The target is a BadM/Rrf2 family transcriptional regulator from Actinomycetes.

Target sequence: MHITARTDYALRAVLALAAADPATVTASALAAGEGMPLSFLKTILGELRGADLIVTQRGPERGYRLTRPATDISVGEVIRTVDGSLTDIRGEPAANASYEGTATHLRQVWMAADTAVQNIVDQVTLADVVTGNLPPHVRDLTG

Starting antibody Fv: VH: QVQLQESGAEVMKPGASVKISCKATGYDFTKYTMEWMKQRPGGGLEYIGEIFPFFGKGYYNEKFKGKATFTADTSSNTAYMQLSSLTSEDSAVYYCARGKRLLDYWGQGTTLTVSS VL: DIELTQSPATLSVTPGDSVSLSCRASQSVLKGFHWYQQKSHEPPRLLIKYADRLESGIPSRFSGSGSGTDFTLSINSVETEDFGMYFCGQGFGDLITFGGGTKLEIK

Predicted complex (target, then binder):
């Protein structure tokens, strides 16, 4: 599993929006508060907006906010929006991996690993992360 | 279409054990937690606990530790709750419901009567 | 854990009246808060999810509001099929918890 800088920043941006909700946050405030390059953040915000995870607000309260409650948005949803698969094999999803000979069953191993990762991140909401109230099966794995 | 079908009503004697089933259809059983609730006559809803079928481990409200045990059979898409050492206080309707902390689909309920 | 207190316990109304039911959480649940309807001899049915989002198939006379600790279910122009029990529930905390219920009954 490989978390790109892009995915890391996307998660940090939506978590900051979740923490501020119902208030909006500008791109400049997000970049400053999270210590990330503004131009890179604007690209990420564009993708999140295109996927309808965030919305812009105009006027005196201009900035960004989540389209849905932080209790309804999973970490897994954000990851898939920005990067698609977490278990890429040489730039391809695990399901597309092709193996022959003694390695013929490696694809199934990678697909099982991907399924396990998705079953973790899909059970964790943005609200869970902001508040530290993680699901019991997640706490069990780390405790 | 999502459906949760619970096993039928049970009449039991004190001290016995009972196993209630909840068969899931219409969705990927391994992708959602299964939640269990108790409702006494004229009473409110009380949360017993949950199981995540993918991991197979149950997590319980402290009030029900030692009373309730959860299992899941992914080959039959069926969740189970066993209640042990039954008393009259266990007489209630028991529900399963599907949820990622939102109970969007409920079983029809299983009525348990514990009497001597 | 997170206690939900519903009020009133009983609400007696005539069809056509508009009503509000209250639920208060002992600590913030953000919008991890839902409303359920239970008619006699039936399982609960989801009405309002995440405080203010109407579940599919639920009539538009139902609406919800609130965030954090104070939540309201509103029914505009009560119909005869609306009488029954209403429970609030939260799925935010470690344990799911429910309010004690509000009985909506005909006057």
């Amino acid at each position: 599993m490989h978390i790109t800088a892009r995915t890391d920043y996307a998660l940090r941006a939506v978590l900051a929006l979740a923490a501020a909700d119902p208030a909006t946050v500008t791109a400049s405030a997000l970049a400053a508060g999270e210590g990330m390059p503004l131009s890179f953040l604007k690209t990420i915000l564009g993708e999140l907006r295109g996927a309808d995870l965030i919305v812009t607000q105009r006027g005196p309260e201009r900035g960004y906010r989540l389209t849905r409650p932080a209790t309804d948005i999973s970490v897994g949803e954000v990851i898939r929006t920005v990067d698609g698969s977490l278990t890429d094999i040489r730039g391809e999803p695990a399901a597309n991996a092709s193996y022959e000979g003694t390695a013929t069953h490696l694809r199934q191993v990678w697909m099982a690993a991907d399924t396990a990762v998705q079953n973790i991140v899909d059970q964790v909401t943005l609200a869970d992360v902001v508040t530290g109230n993680l699901p019991p099966h997640v706490r069990d794995l780390t405790g | 279409q999502v459906q949760l079908q619970e096993s039928g009503a049970e009449v039991m004697k004190p001290g016995a054990s009972v196993k209630i089933s909840c068969k899931a259809t219409g969705y990927d059983f391994t992708k959602y937690t299964m939640e269990w609730m108790k409702q006494r006559p004229g009473g409110g809803l009380e949360y017993i606990g949950e199981i995540f079928p993918f991991f197979g481990k149950g997590y319980y409200n402290e009030k029900f530790k030692g009373k309730a045990t959860f299992t899941a059979d992914t080959s039959s898409n069926t969740a189970y709750m066993q209640l042990s050492s039954l008393t009259s206080e266990d007489s209630a309707v028991y529900y399963c419901a599907r949820g990622k902390r939102l109970l969007d689909y409920w079983g029809q309920g299983t009525t348990l009567t514990v009497s001597s | 854990d997170i206690e939900l207190t519903q009020s009133p316990a009983t609400l007696s109304v005539t069809p056509g009246d508009s009503v509000s039911l209250s639920c208060r959480a002992s600590q913030s649940v953000l919008k991890g808060f839902h409303w359920y309807q239970q008619k006699s001899h039936e399982p609960p049915r989801l009405l309002i999810k995440y405080a203010d989002r109407l579940e599919s198939g639920i009539p538009s006379r139902f609406s919800g509001s609130g965030s954090g600790t104070d939540f309201t279910l509103s029914i505009n122009s009560v119909e005869t099929e609306d009488f029954g029990m209403y429970f609030c529930g939260q799925g935010f905390g470690d344990l799911i918890t429910f309010g004690g219920g509000t009985k909506l009954e005909i006057k």

All structures and changes in binding described here are predictions, not measurements.

Round 1 makes the swaps H:F54Q/L:L30G in the starting design (H: and L: mark the antibody's heavy and light chains, each numbered sequentially; target residues carry no prefix). H:F54, in CDR-H2, lies against the helical residues T115, A116 and N119, while L:L30, in CDR-L1, touches the loop residue T71. Against the start, the pair is predicted to make a far poorer binder and is dropped. The variant cannot be placed reliably on the target, so its contacts are unknown. Both swaps remove nonpolar surface from the interface, a plausible cause, but their effects cannot be separated.

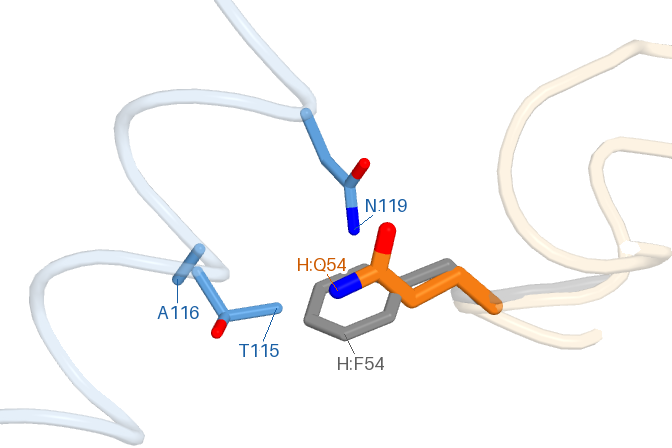
H:F54Q is overlaid on the earlier design's pose, with the old side chain in gray, the new one in orange and target residues T115, A116 and N119 in blue. Only one of the repeated predictions is pictured each time, with dashes for its possible hydrogen bonds; some don't hold up in repeat predictions, and the text doesn't count them.

Round 2 tests L:Y50E/L:F92L. L:Y50, in CDR-L2, rests on T71 and D72 and hydrogen bonds to D72. L:F92, in CDR-L3, contacts T71 and T131 and forms a backbone hydrogen bond with N133. In the prediction, the pair is of little consequence for binding, and the starting design stays. L:E50 sits against P69 and the like-charged D72, L:L92 contacts A127 and T131, and L:L30 loses its contact with T71. This part of the interface appears tolerant, since even an unfavorable charge pairing brings no clear net cost.

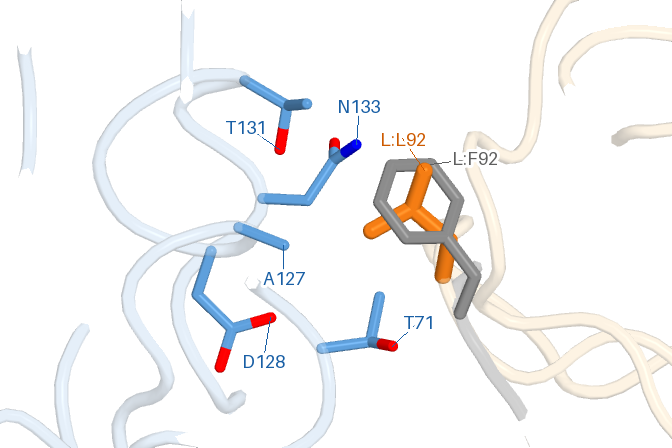
L:F92L is shown with target residues T71, A127, D128, T131 and N133.

Round 3 introduces H:T33R in CDR-H1, where the threonine only grazes Q123. Versus the best design so far, the variant is predicted to bind about equally well, and it is not kept. The arginine forms a hydrogen bond with Q123. The cost of desolvating and ordering a long, charged side chain may cancel what that bond provides.

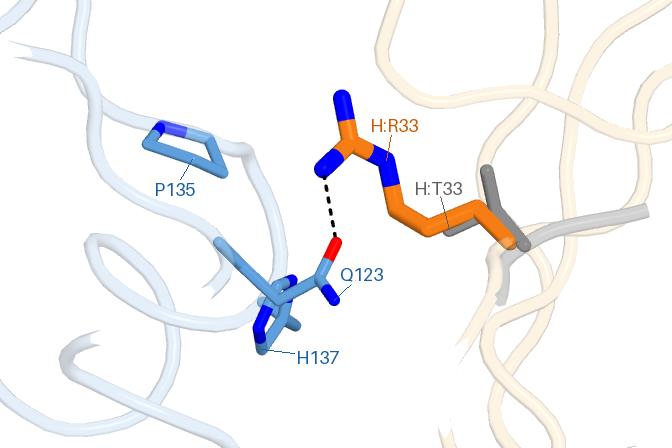
H:T33R is shown with target residues Q123, P135 and H137.

Round 4 combines H:Y32V/H:Y59G. H:Y32, in CDR-H1, makes marginal contact with Q123, whereas H:Y59, in CDR-H2, lies across the helical residues P136, H137 and D140 and hydrogen bonds to D140. The variant is expected to lose much of its affinity for the target and is discarded. No dependable bound structure emerges. Removing the H:Y59 ring is the more obvious explanation, although glycine may also loosen the loop and H:Y32 may help to shape CDR-H1.

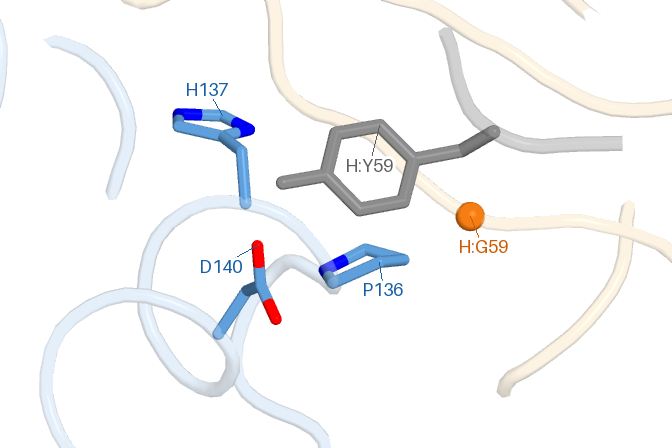
H:Y59G is shown with target residues P136, H137 and D140.

Round 5 applies H:K57Y/L:D94Q. Both original residues form salt bridges, H:K57 in CDR-H2 with D140 and L:D94 in CDR-L3 with R139. As modelled, the pair seems to hurt binding, so both charged residues stay. H:Y57 lies on P136, H137 and D140 and hydrogen bonds to D140, while L:Q94 touches N133 and hydrogen bonds to N133 and R139. Meanwhile, H:Y59 loses its hold on H137 and D140. Neutral hydrogen bonds probably substitute poorly for the charge pairs, and the new tyrosine may simply compete with H:Y59 for the same surface.

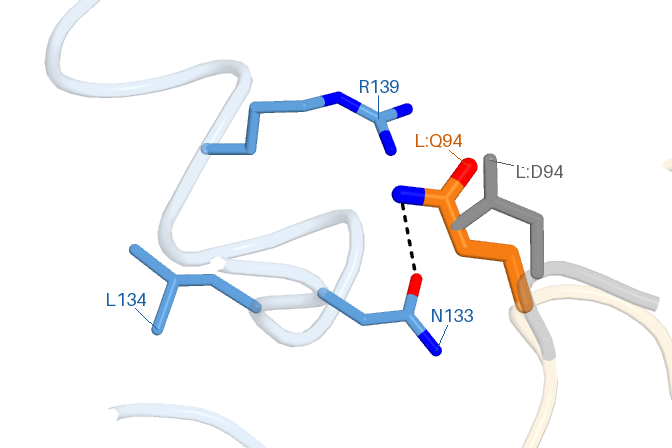
L:D94Q is shown with target residues N133, L134 and R139.

Round 6 makes the single swap H:K100R in CDR-H3, at a lysine with no consistent target contact. Against the best design so far, it is predicted to leave a much poorer binder and is rejected. The variant has no well-defined placement on the target, and the contacts do not explain the loss. Because the charge is unchanged, one possibility is that the bulkier guanidinium group fits this loop badly.

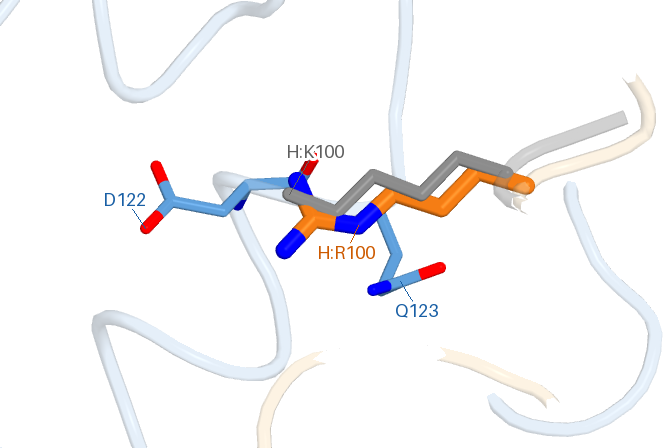
H:K100R is overlaid on the earlier design's pose beside target residues D122 and Q123.

Round 7 tests L:Y50F, removing the hydroxyl from the tyrosine that rests on T71 and D72 and hydrogen bonds to the latter. The computed result is essentially no change in binding, and the swap is not adopted. The phenylalanine keeps the ring contacts without the hydrogen bond. That bond therefore seems to contribute little, in line with the tolerance seen in round 2.

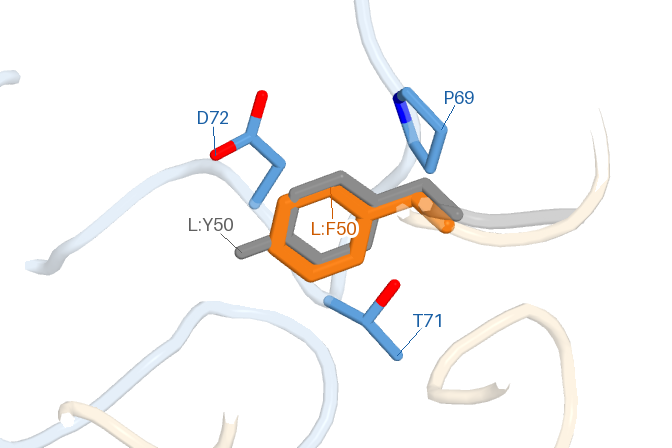
L:Y50F is shown with target residues P69, T71 and D72.

Round 8 introduces H:K31R in CDR-H1. The lysine hydrogen bonds to N119 and has a backbone hydrogen bond with Q123. Versus the best design so far, the variant is predicted to bind about as well, and the lysine stays. Arginine preserves these bonds and adds a salt bridge with D122. The added pair may gain little over the interactions that both charges would otherwise have with water.

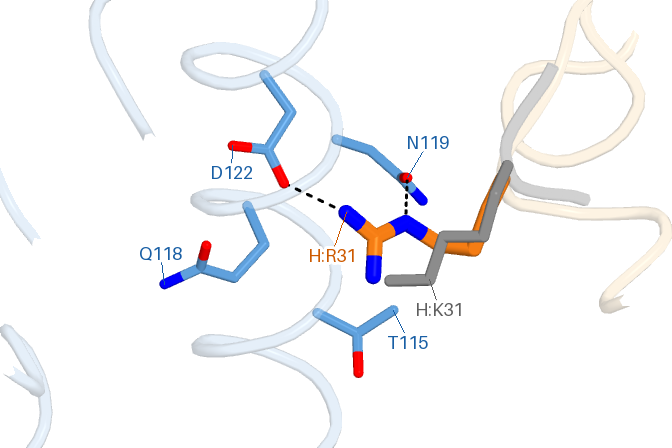
H:K31R is shown with target residues T115, Q118, N119 and D122.

Round 9 combines H:F52K/L:F92W. H:F52, in CDR-H2, spans N119, Q123 and H137, and L:F92 contacts T71 and T131, with a backbone bond to N133. The variant is expected to lose affinity sharply and is set aside. Its bound arrangement is too uncertain to yield contacts. A flexible, charged lysine is probably a poor replacement for a ring seated between helical residues, though the larger tryptophan could also crowd its site.

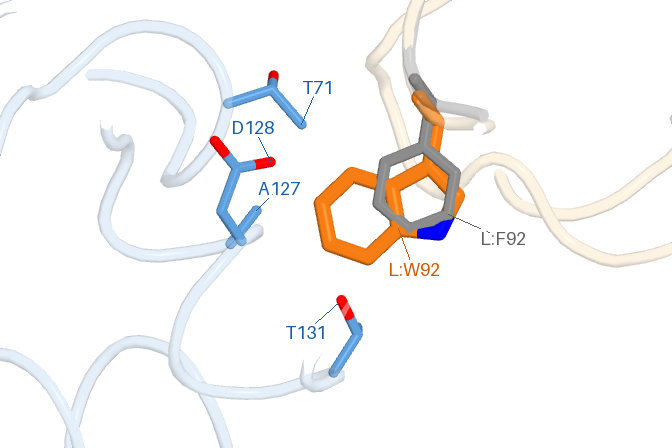
L:F92W is overlaid on the earlier design's pose beside target residues T71, A127, D128 and T131.

Round 10 applies H:F55E/L:G93R. H:F55, in CDR-H2, sits against I120, H137 and L141, while L:G93, in CDR-L3, only brushes N133. In the model, the pair appears to damage binding severely, and neither swap is kept. No credible complex is obtained. Burying a carboxylate against isoleucine and leucine would be costly, and replacing glycine with arginine may separately strain the light-chain loop.

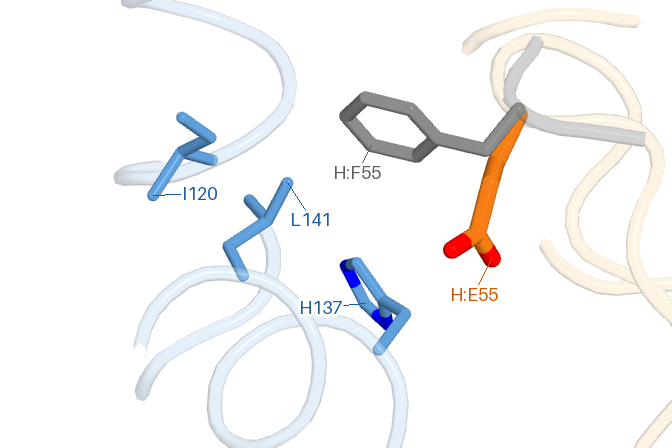
H:F55E is shown with target residues I120, H137 and L141.

Round 11 tests L:Y50F/L:G93N, changing the tyrosine on T71 and D72 together with the glycine beside N133. Against the starting design, the pair is predicted to make a better binder, and it becomes the best design so far. L:F50 keeps the ring contacts, and L:N93 still only skims N133. Nearby, L:D94 gains contact with P136, and L:F92 loses its backbone bond to N133. Since L:Y50F alone is neutral in round 7, the gain likely depends on L:G93N, alone or in combination. Asparagine may restrict or reshape CDR-L3, as its direct contact explains little.

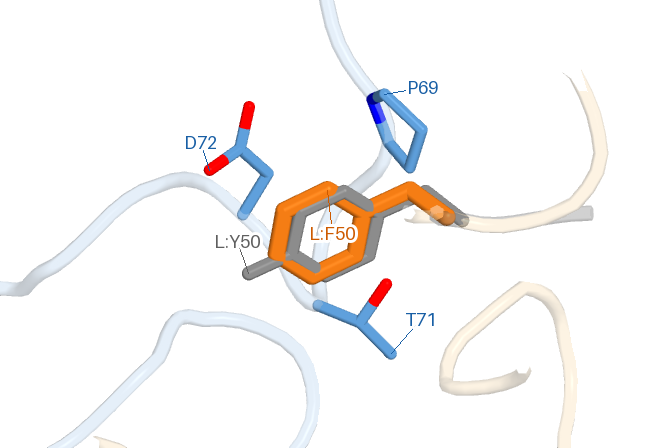
L:Y50F is shown beside target residues P69, T71 and D72.

Round 12 adds H:F54W to this design, at the ring that lies against T115, A116 and N119. By prediction, the swap is a gain for binding, and it is carried forward with L:Y50F/L:G93N. Tryptophan contacts A116 and N119 but no longer T115, so the benefit does not come from reaching more residues. The broader indole may instead cover this part of the helix more closely.

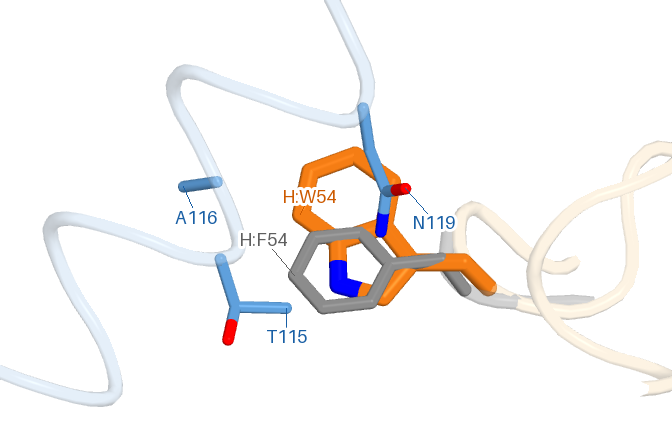
H:F54W is shown with target residues T115, A116 and N119.

Round 13 makes the swaps H:F52L/L:F92V. In the best design so far, H:F52 spans N119, Q123 and H137, and L:F92 rests on T131. Versus that design, the variant is predicted to bind far worse and is dropped. H:L52 retains only H137, and L:V92 scarcely reaches T71 and D128. H:W54 shifts from A116 to I120, while H:K57 settles against D140 and L:F50 against P69. The smaller side chains probably leave the interface underfilled. Position H:52 is the stronger suspect because round 2 tolerates leucine at L:92, but valine is smaller still and neither swap is tested alone.

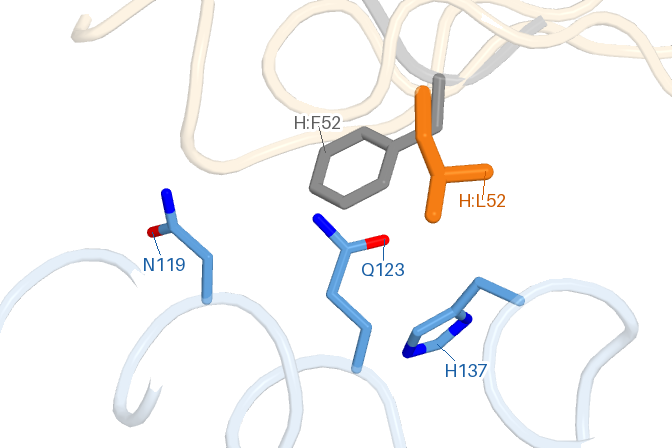
H:F52L is shown with target residues N119, Q123 and H137.

Round 14 combines H:W54Q/L:N93Q. H:W54 lies on A116 and N119, and L:N93 now rests against N133. The variant is expected to lose a great deal of affinity, and neither swap is retained. H:Q54 touches and hydrogen bonds to N119 but gives up A116, and L:Q93 makes only glancing contact with N133. H:T30 gains a backbone hydrogen bond with N119, and H:F55 gains contact with I120. Together with round 1, this suggests that glutamine cannot replace a ring at H:54, although a second swap accompanies it each time.

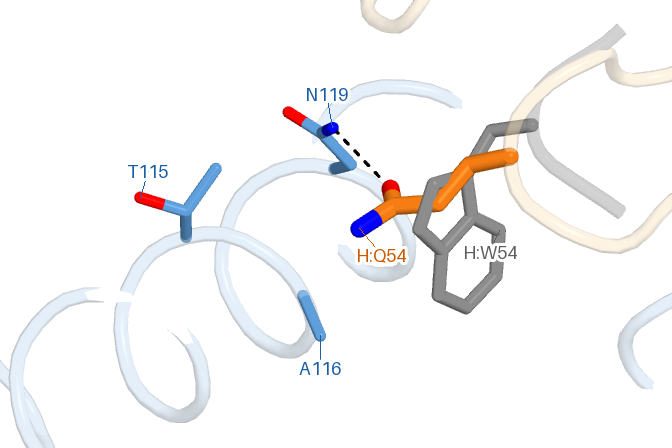
H:W54Q is shown with target residues T115, A116 and N119.

The best design overall is that of round 12, carrying H:F54W/L:Y50F/L:G93N. It is predicted to bind far better than the start, and its interface is modelled with confidence.

Final design: VH: QVQLQESGAEVMKPGASVKISCKATGYDFTKYTMEWMKQRPGGGLEYIGEIFPWFGKGYYNEKFKGKATFTADTSSNTAYMQLSSLTSEDSAVYYCARGKRLLDYWGQGTTLTVSS VL: DIELTQSPATLSVTPGDSVSLSCRASQSVLKGFHWYQQKSHEPPRLLIKFADRLESGIPSRFSGSGSGTDFTLSINSVETEDFGMYFCGQGFNDLITFGGGTKLEIK

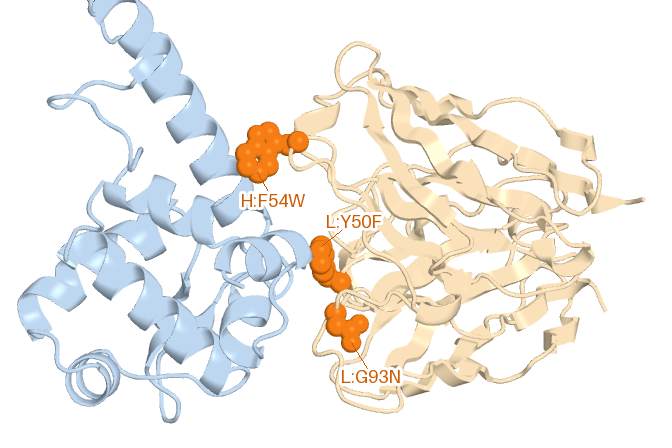
The final complex is shown with the target in pale blue, the binder in pale orange and the side chains that differ from the start as orange spheres.

For this target, the predictions favor an aromatic CDR-H2 laid across the helical surfaces. H:F52 spans N119, Q123 and H137; H:W54 covers A116 and N119; H:F55 meets H137, D140 and L141; and H:Y59 lies on P136, H137 and D140. Tryptophan is preferred to phenylalanine at H:54. Complementary charges accompany these rings, with H:K57 paired to D140, L:D94 to R139 and the untested H:R101 to D128. Lysine is favored over arginine at H:100, where in the final model it touches Q123 and hydrogen bonds to the backbone of D122. In the light chain, asparagine is favored at L:93 alongside L:F50, while L:50 itself appears permissive.

The predictions argue against small, polar or charged replacements for the CDR-H2 rings and against neutralizing the salt bridges to D140 and R139, though this evidence comes from paired swaps. Extra polar contacts from arginine at H:31 or H:33 bring no clear predicted gain, so preserving close aromatic coverage appears to matter more than adding hydrogen bonds.